# A nanobody on the strand edge of a recombinase domain

The surface covered by this nanobody consisted of an exposed β-strand, with a partly hydrophobic patch on one side and an arginine-bearing helix on the other. It belonged to a resolvase/invertase-type recombinase catalytic domain-containing protein from Nocardia.

Target sequence: MASGELPKGPPRALGYIDRTLPGWPANEQRVIAHAVKLGYSLVRIVFRTAGDIDDPIMRLLDRIGGYNVAAVVVPSVEHLGERLRIVCAACDVEAVEPEVTYARARPTIPSGPDSASRDSQPEVGD

Starting nanobody: QVQLVESGGGLAKPGGSLRLSCVATGTISSIDIMGWYRQAPGKDRELVAEITRDGSTNYADSVKGRFTISRDDAKNAVYLQMSDLKSEDTAVYYCNIDDSGYRGGIEYIIEYWGQGTRVTVSS

Structure prediction before any mutation:
Amino acid sequence: MASGELPKGPPRALGYIDRTLPGWPANEQRVIAHAVKLGYSLVRIVFRTAGDIDDPIMRLLDRIGGYNVAAVVVPSVEHLGERLRIVCAACDVEAVEPEVTYARARPTIPSGPDSASRDSQPEVGD
Amino acid sequence: QVQLVESGGGLAKPGGSLRLSCVATGTISSIDIMGWYRQAPGKDRELVAEITRDGSTNYADSVKGRFTISRDDAKNAVYLQMSDLKSEDTAVYYCNIDDSGYRGGIEYIIEYWGQGTRVTVSS
Repeated sequence: MASGELPKGPPRALGYIDRTLPGWPANEQRVIAHAVKLGYSLVRIVFRTAGDIDDPIMRLLDRIGGYNVAAVVVPSVEHLGERLRIVCAACDVEAVEPEVTYARARPTIPSGPDSASRDSQPEVGD
Repeated sequence: QVQLVESGGGLAKPGGSLRLSCVATGTISSIDIMGWYRQAPGKDRELVAEITRDGSTNYADSVKGRFTISRDDAKNAVYLQMSDLKSEDTAVYYCNIDDSGYRGGIEYIIEYWGQGTRVTVSS
């Protein structure tokens, strides 16, 4: 996107690393390198530390929304654990190992009037 | 490398007051957000109050007008003044901070949590 006024650069990403999982401290560089490889501007890396109880999912979601990130980059999906589904509702998740893109999920509820026309399964194949 | 030490919990009667304190020690870059969460038995942890470096605050609806959060950056401390306590405020209260710094144009945030301090409100 090369409009002279709008694009400020590549889409933004947020790194998320759970330090209680193996791969510390190398996971930071893996996340940075992966974001660059995929063409993201990595603006923030959040670390969860050992010994803490589960962090509130709301703070992670606020960071995604407040910085308008297109993706969360993680060393592996286990760094998000049960939070993977909720994060995917907000943005893509890019895992380094194994290398996988978890695409942003669509809402499961009808989106207004269009649901009455074609929605429920507009097309076979879902 | 960062340790959070909470204090000030205990037993209170309905209508009473308590003041929670949390002091962060260790290798700290710059504290961005400080806050208090609570967890009652059998319930999910919930935000009680948070305060940003700029002094902006956010409170759970259930505590607005009764609780006040404040911070002292010289001491790396966050406080929760709890007034007009109710039995529904009974919970373990957890201090939380985000230690942030910049390197290479990237903001690094390390989330730290305290071990919790118990508040019990009973008649």

Residues are numbered sequentially along each chain, without an antibody numbering scheme. All structures and outcomes here were predicted rather than measured, and real binding may differ.

In the starting model, the binder's CDR3 paired backbone to backbone with target residues V43, I45 and F47. Binder side chains reached toward the target's E28 and I32 on one flank, and its R59 and R63 on the other. Each variant was made from, and compared with, the best design up to that point, called the parent sequence.

## The arginine helix and the neighbouring strand

The first variant combined N96→D and D98→Y in CDR3. Binder N96 had hydrogen-bonded to target R59, while D98 had rested against R59 and formed salt bridges with it and R63. Predicted binding was greatly reduced, and no reliable pose emerged. The carboxylate at 98 may have been hard to replace, even with a new one nearby, though the edits were not tested apart.

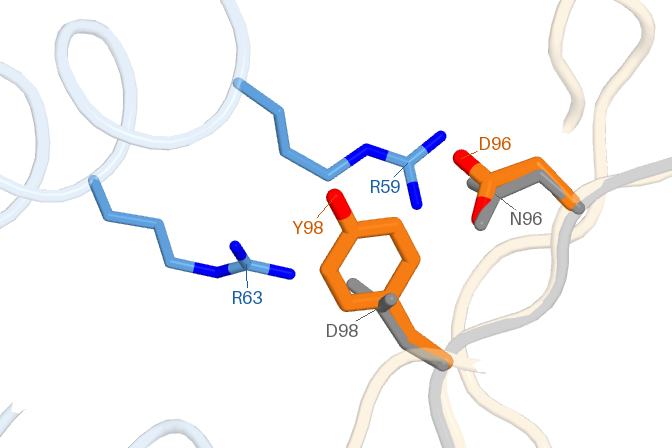
N96→D and D98→Y are overlaid on the parent's pose near target R59 and R63, with old side chains gray, new ones orange and target residues blue. These views use one predicted model apiece and draw its polar contacts as dashes; only those that persist from model to model count as bonds in the text.

Next came R103→N with E107→P. Binder R103 had formed a salt bridge with target E28; binder E107 had formed one with target R44 and bonded to the backbone of V43 and I45. The pair was predicted to be roughly neutral and was not kept. N103 hydrogen-bonded to E28, and P107 still touched R44 and bonded to I45, although proline has no backbone NH to offer V43. Binder Y108 lost contact with E28 and binder I106 with R44, while binder I109 gained contact with target R63. The original salt bridges thus appeared dispensable in this setting.

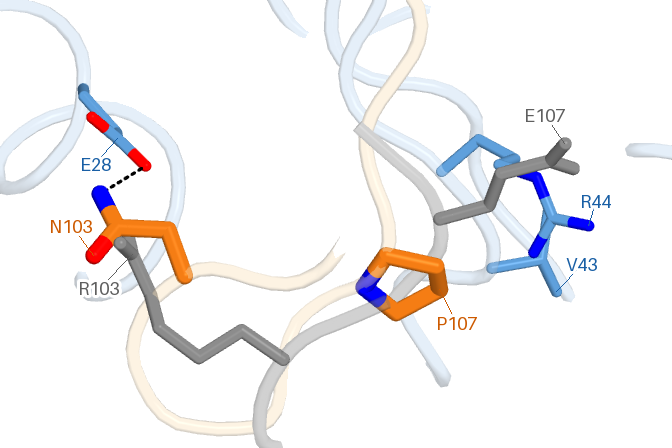
R103→N and E107→P are shown with target E28, V43 and R44.

I106→L was paired with E107→Y. Binder I106 had nestled among target I32, L42, R44 and I45, beside the backbone pairing made by E107. This variant was predicted to be strongly deleterious, and its position on the target became uncertain. Either leucine's different branching or tyrosine's bulk could have disturbed the fit along the strand.

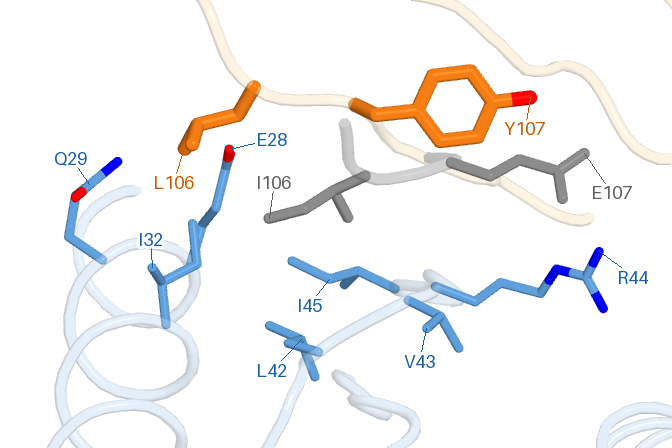
I106→L and E107→Y are overlaid on the parent's pose near target I32, L42, V43, R44 and I45.

N96→Y and D98→Y put tyrosines in place of the amide that had bonded to target R59 and the acid that had bridged R59 and R63. Predicted binding was sharply reduced, with no dependable complex to inspect. D98→Y was shared with the first variant, which pointed toward the lost negative charge or added bulk at 98.

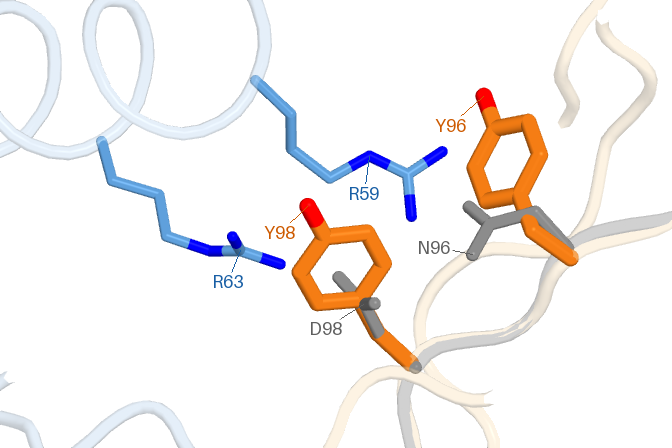
N96→Y and D98→Y are overlaid on the parent's pose beside target R59 and R63.

E111→Y changed a binder residue that had touched target V46, bonded through its backbone to F47 and T49, and formed a salt bridge with R63, while lying near the like-charged D55. The edit was predicted to be deleterious, and the new contacts could not be trusted. Attraction to R63 had probably been worth more than any relief from repulsion by D55.

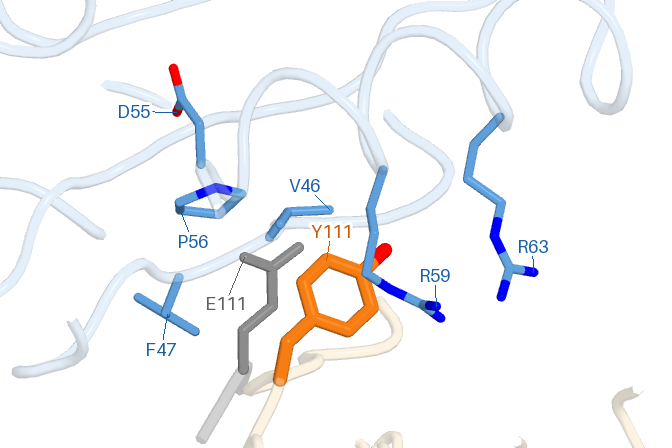
E111→Y is shown among target V46, F47, D55, R59 and R63.

The following variant carried R103→K and I109→L. Binder R103 had paired with target E28, and I109 had lain against target R44 and V46 while bonding to the backbone of I45 and F47. Predicted binding was greatly reduced, leaving no settled pose. Since position 103 had accepted asparagine, suspicion fell on 109, where β-branched isoleucine may have supported the extended backbone better than leucine.

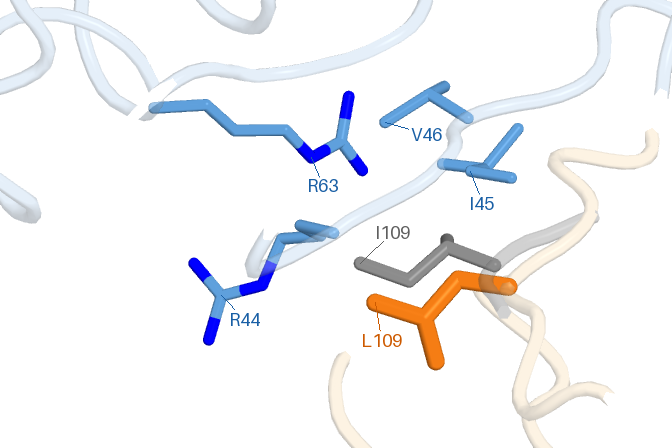
I109→L is overlaid on the parent's pose with target R44, I45, V46 and R63.

In CDR2, E50→L replaced the binder glutamate that had formed a salt bridge with target R59. Predicted binding was reduced, and the nanobody could not be placed with confidence. Leucine cannot balance an arginine's charge, so the result suggested that R59 favored an acidic partner here.

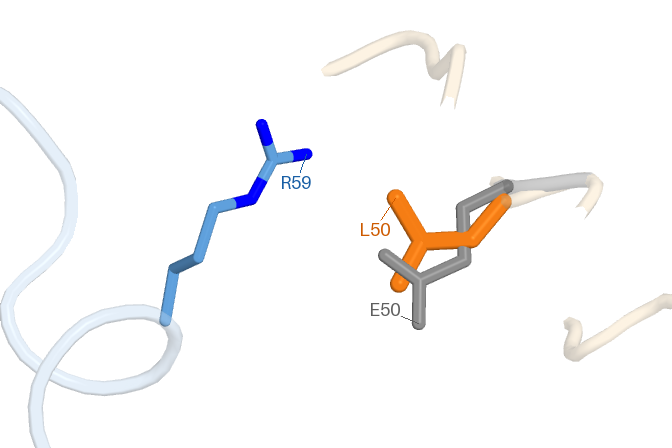
E50→L is overlaid on the parent's pose next to target R59.

## The strand edge and its hydrophobic flank

Y108→E exchanged a binder ring that had covered target E28, I45 and F47 and hydrogen-bonded to E28. It was predicted to be highly deleterious, and no clear binding arrangement remained. Glutamate probably gave up the hydrophobic cover while bringing a negative charge toward another one.

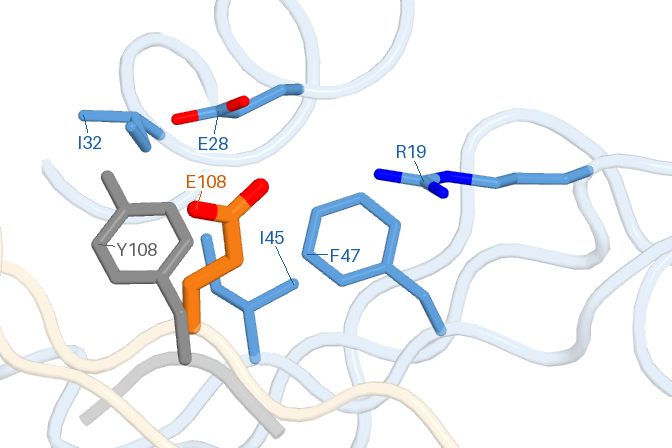
Y108→E is overlaid on the parent's pose near target E28, I32, I45 and F47.

E107→F was tested alone, at the binder position that had paired with the backbone of target V43 and I45 and with the charge of R44. A large reduction in predicted binding followed, without a reliable pose. The proline variant had lost the same salt bridge at no evident cost, so the bulky ring was the likelier difficulty.

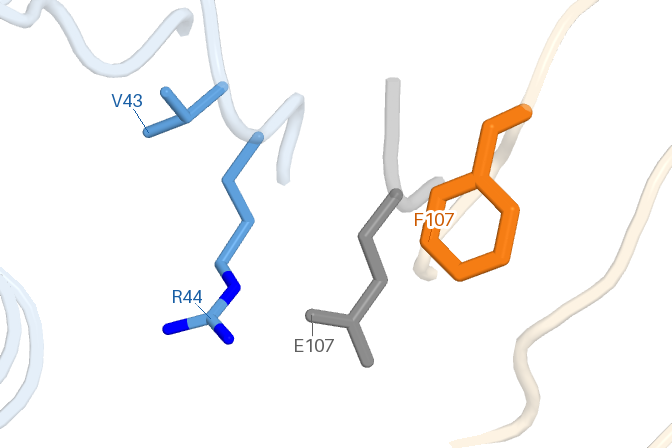
E107→F is overlaid on the parent's pose beside target V43 and R44.

Y108→F removed only the hydroxyl from the binder tyrosine that had bonded to target E28 and leaned on I45 and F47. Predicted binding was reduced, and the docking became uncertain. The hydroxyl seemed useful, but its bond to E28 was an incomplete explanation, because that bond had also vanished in the neutral proline variant.

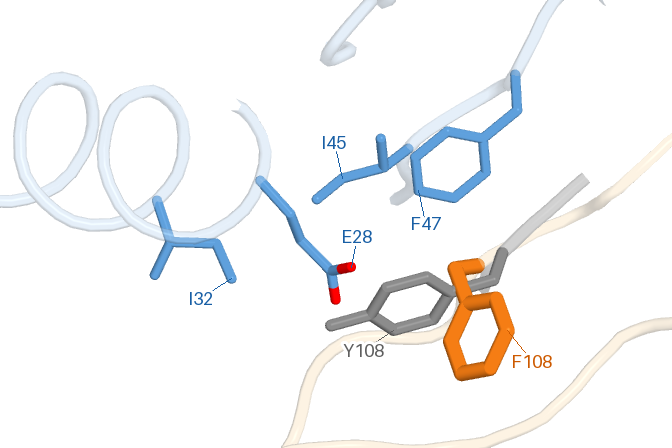
Y108→F is shown with target E28, I32, I45 and F47.

With E107→W, tryptophan took the place of the binder glutamate lying against target R44. This was predicted to be strongly deleterious and yielded no trustworthy contacts. Together with the phenylalanine and tyrosine variants, it suggested that this stretch of the strand accommodated aromatic side chains poorly.

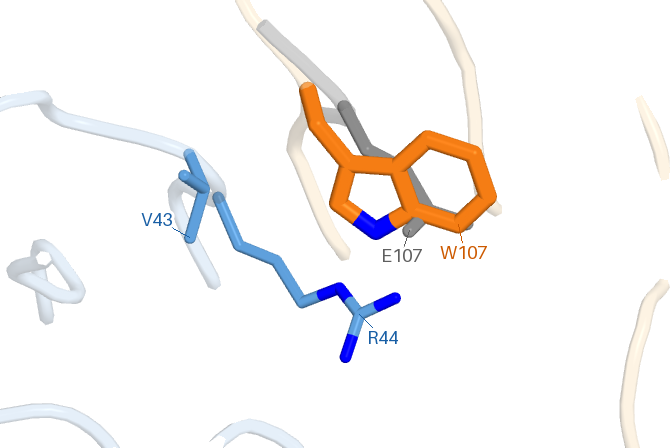
E107→W is overlaid on the parent's pose near target V43 and R44.

## Across the CDR3 footprint

N96→F and I110→S were made together. Binder N96 had hydrogen-bonded to target R59, and I110 had rested on target F47. Predicted binding was improved, and this variant became the parent sequence. F96 lay against R59, while S110 only grazed target R19, F47 and T49. Binder I109 also gained contact with target R63, and binder E111 gained a salt bridge to R59. An aromatic face can suit arginine's flat, charged group, and serine may have let the strand settle differently, but neither edit could be credited alone.

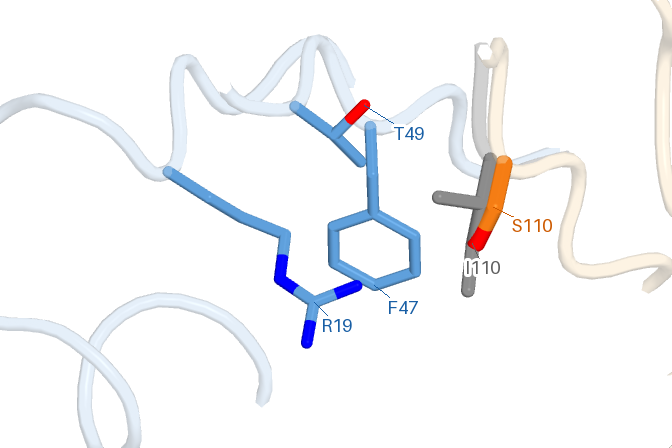
I110→S is shown with target R19, F47 and T49.

On that new parent, D98→E was combined with Y112→V. Binder D98 had bridged target R59 and R63, and Y112 had touched target T49. The combination was predicted to be severely deleterious, with no well-defined complex. Glutamate kept the charge, so its extra length may have spoiled the geometry, or the smaller valine may have left T49 uncovered.

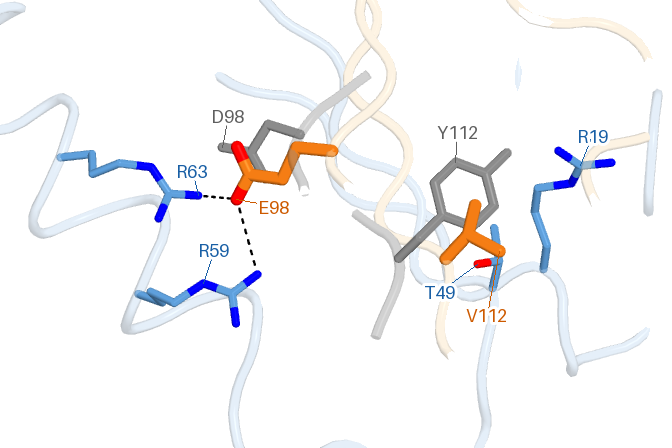
D98→E and Y112→V are shown with target R19, T49, R59 and R63.

Y108→F was then made in this background, where the binder tyrosine still bonded to target E28 and touched I45 and F47. Predicted binding was greatly reduced. Phenylalanine kept the ring contacts with E28, I45 and F47, but the hydrogen bond was gone and binder I106 lost contact with I45. The hydroxyl may therefore have helped to position the surrounding loop.

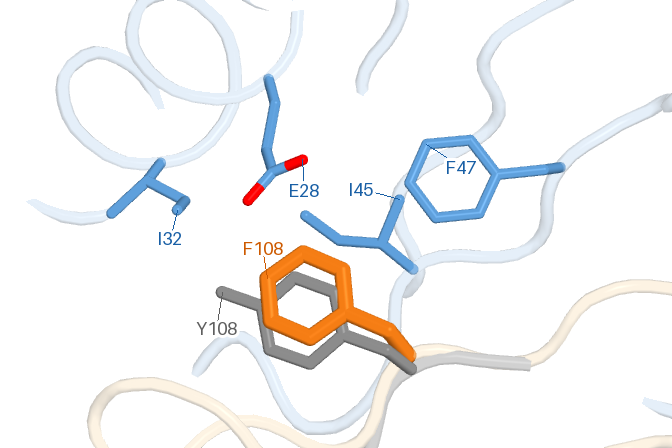
Y108→F is shown beside target E28, I32, I45 and F47.

Another variant joined I106→E to Y108→P. Binder I106 had contacted target I32, R44 and I45, and Y108 had covered the adjoining E28, I45 and F47. These edits were predicted to be very deleterious, and no credible pose was found. A charge in the hydrophobic patch, loss of the ring and proline's constraint on the backbone were all plausible causes.

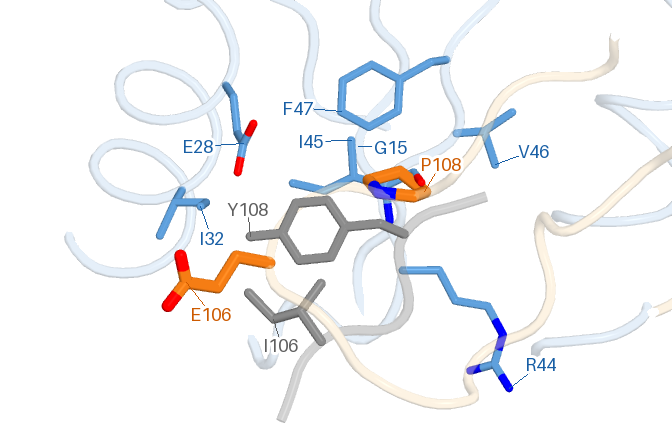
I106→E and Y108→P are overlaid on the parent's pose near target E28, I32, R44, I45 and F47.

F96→I accompanied I109→E. Binder F96 had lain against target R59, while I109 had touched target R44, V46 and R63 and paired with the strand backbone. Predicted binding was sharply reduced, leaving the interface unresolved. Despite the nearby arginines, glutamate may have been a poor cover for V46, and losing the ring at 96 could also have contributed.

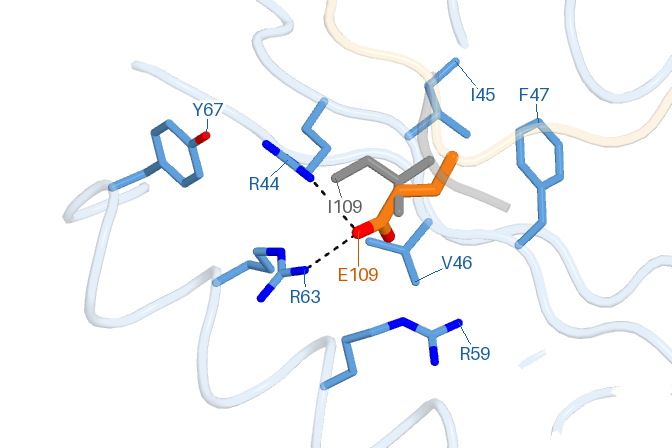
I109→E is shown among target R44, I45, V46, F47 and R63.

## The margins of the interface

G101→T altered a CDR3 residue that had made no persistent contact with the target. The edit was predicted to be beneficial and was carried into the parent sequence. Threonine made no lasting contact either, although binder E111 now pressed against target R59. The contacts did not clearly explain the gain; one possibility was that replacing a flexible glycine steadied the loop.

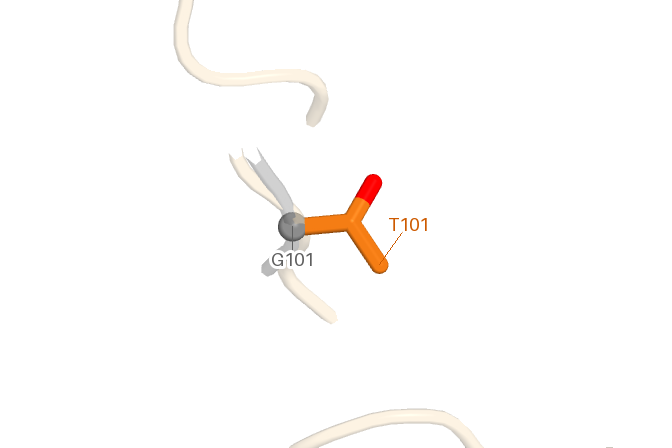
G101→T is shown with no target residue close enough to be drawn.

In CDR1, I33→S replaced a binder residue that likewise had no regular target partner. Predicted binding was improved, and the edit was kept. Serine only brushed target R59, and binder E111 no longer pressed against that arginine. A smaller, polar neighbour may have given R59 more room, though so light a contact could not establish the reason.

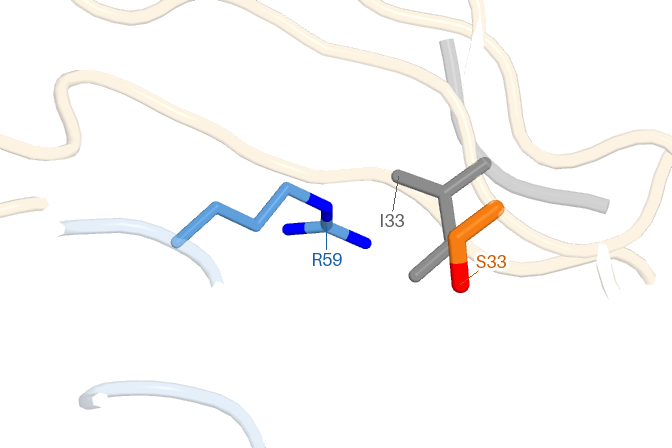
I33→S is shown near target R59.

## The whole interface

The best design overall carried I33→S, N96→F, G101→T and I110→S, and its predicted binding was greatly improved over the start.

Final nanobody: QVQLVESGGGLAKPGGSLRLSCVATGTISSIDSMGWYRQAPGKDRELVAEITRDGSTNYADSVKGRFTISRDDAKNAVYLQMSDLKSEDTAVYYCFIDDSTYRGGIEYISEYWGQGTRVTVSS

Its interface was modelled with confidence. The CDR3 strand pairing persisted, while the framework contacts had shifted. Binder Y37 and W113, initially against target P56, now lay against R59, and Y37 hydrogen-bonded to target D62. The binder's D44 and R45 touched target M58, and its R45 formed a salt bridge with target D54.

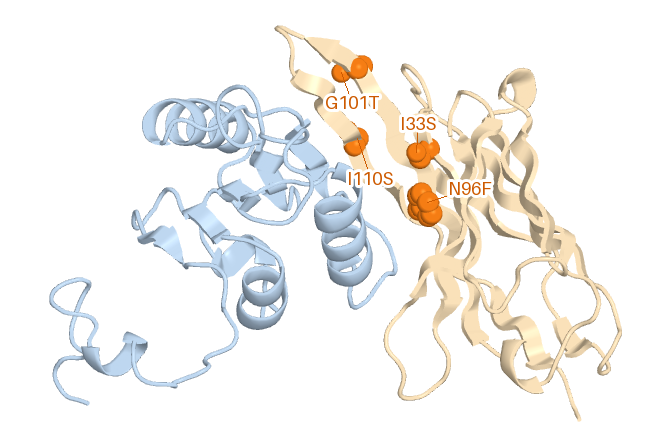
The final complex is shown with the target pale blue, the binder pale orange and the side chains from I33→S, N96→F, G101→T and I110→S as orange spheres.

Against this target, the predictions favored a binder whose residues 107, 109 and 111 paired with the exposed strand, with I106, Y108 and I109 covering the hydrophobic surface alongside. Tyrosine was preferred at 108, hydroxyl included, whereas support for the isoleucines came only from paired edits. Around target R59 and R63, they favored the binder acids E50, D98 and E111, with a small serine at 33. Threonine was preferred to glycine at 101, and F96 and S110 were favored as a pair.

The changes to avoid, by these predictions, were aromatic side chains at binder position 107, replacement of Y108, and loss of the acids facing the arginine helix. Even the conservative edits D98→E, I106→L and I109→L called for caution, since each appeared only in a variant with greatly reduced predicted binding.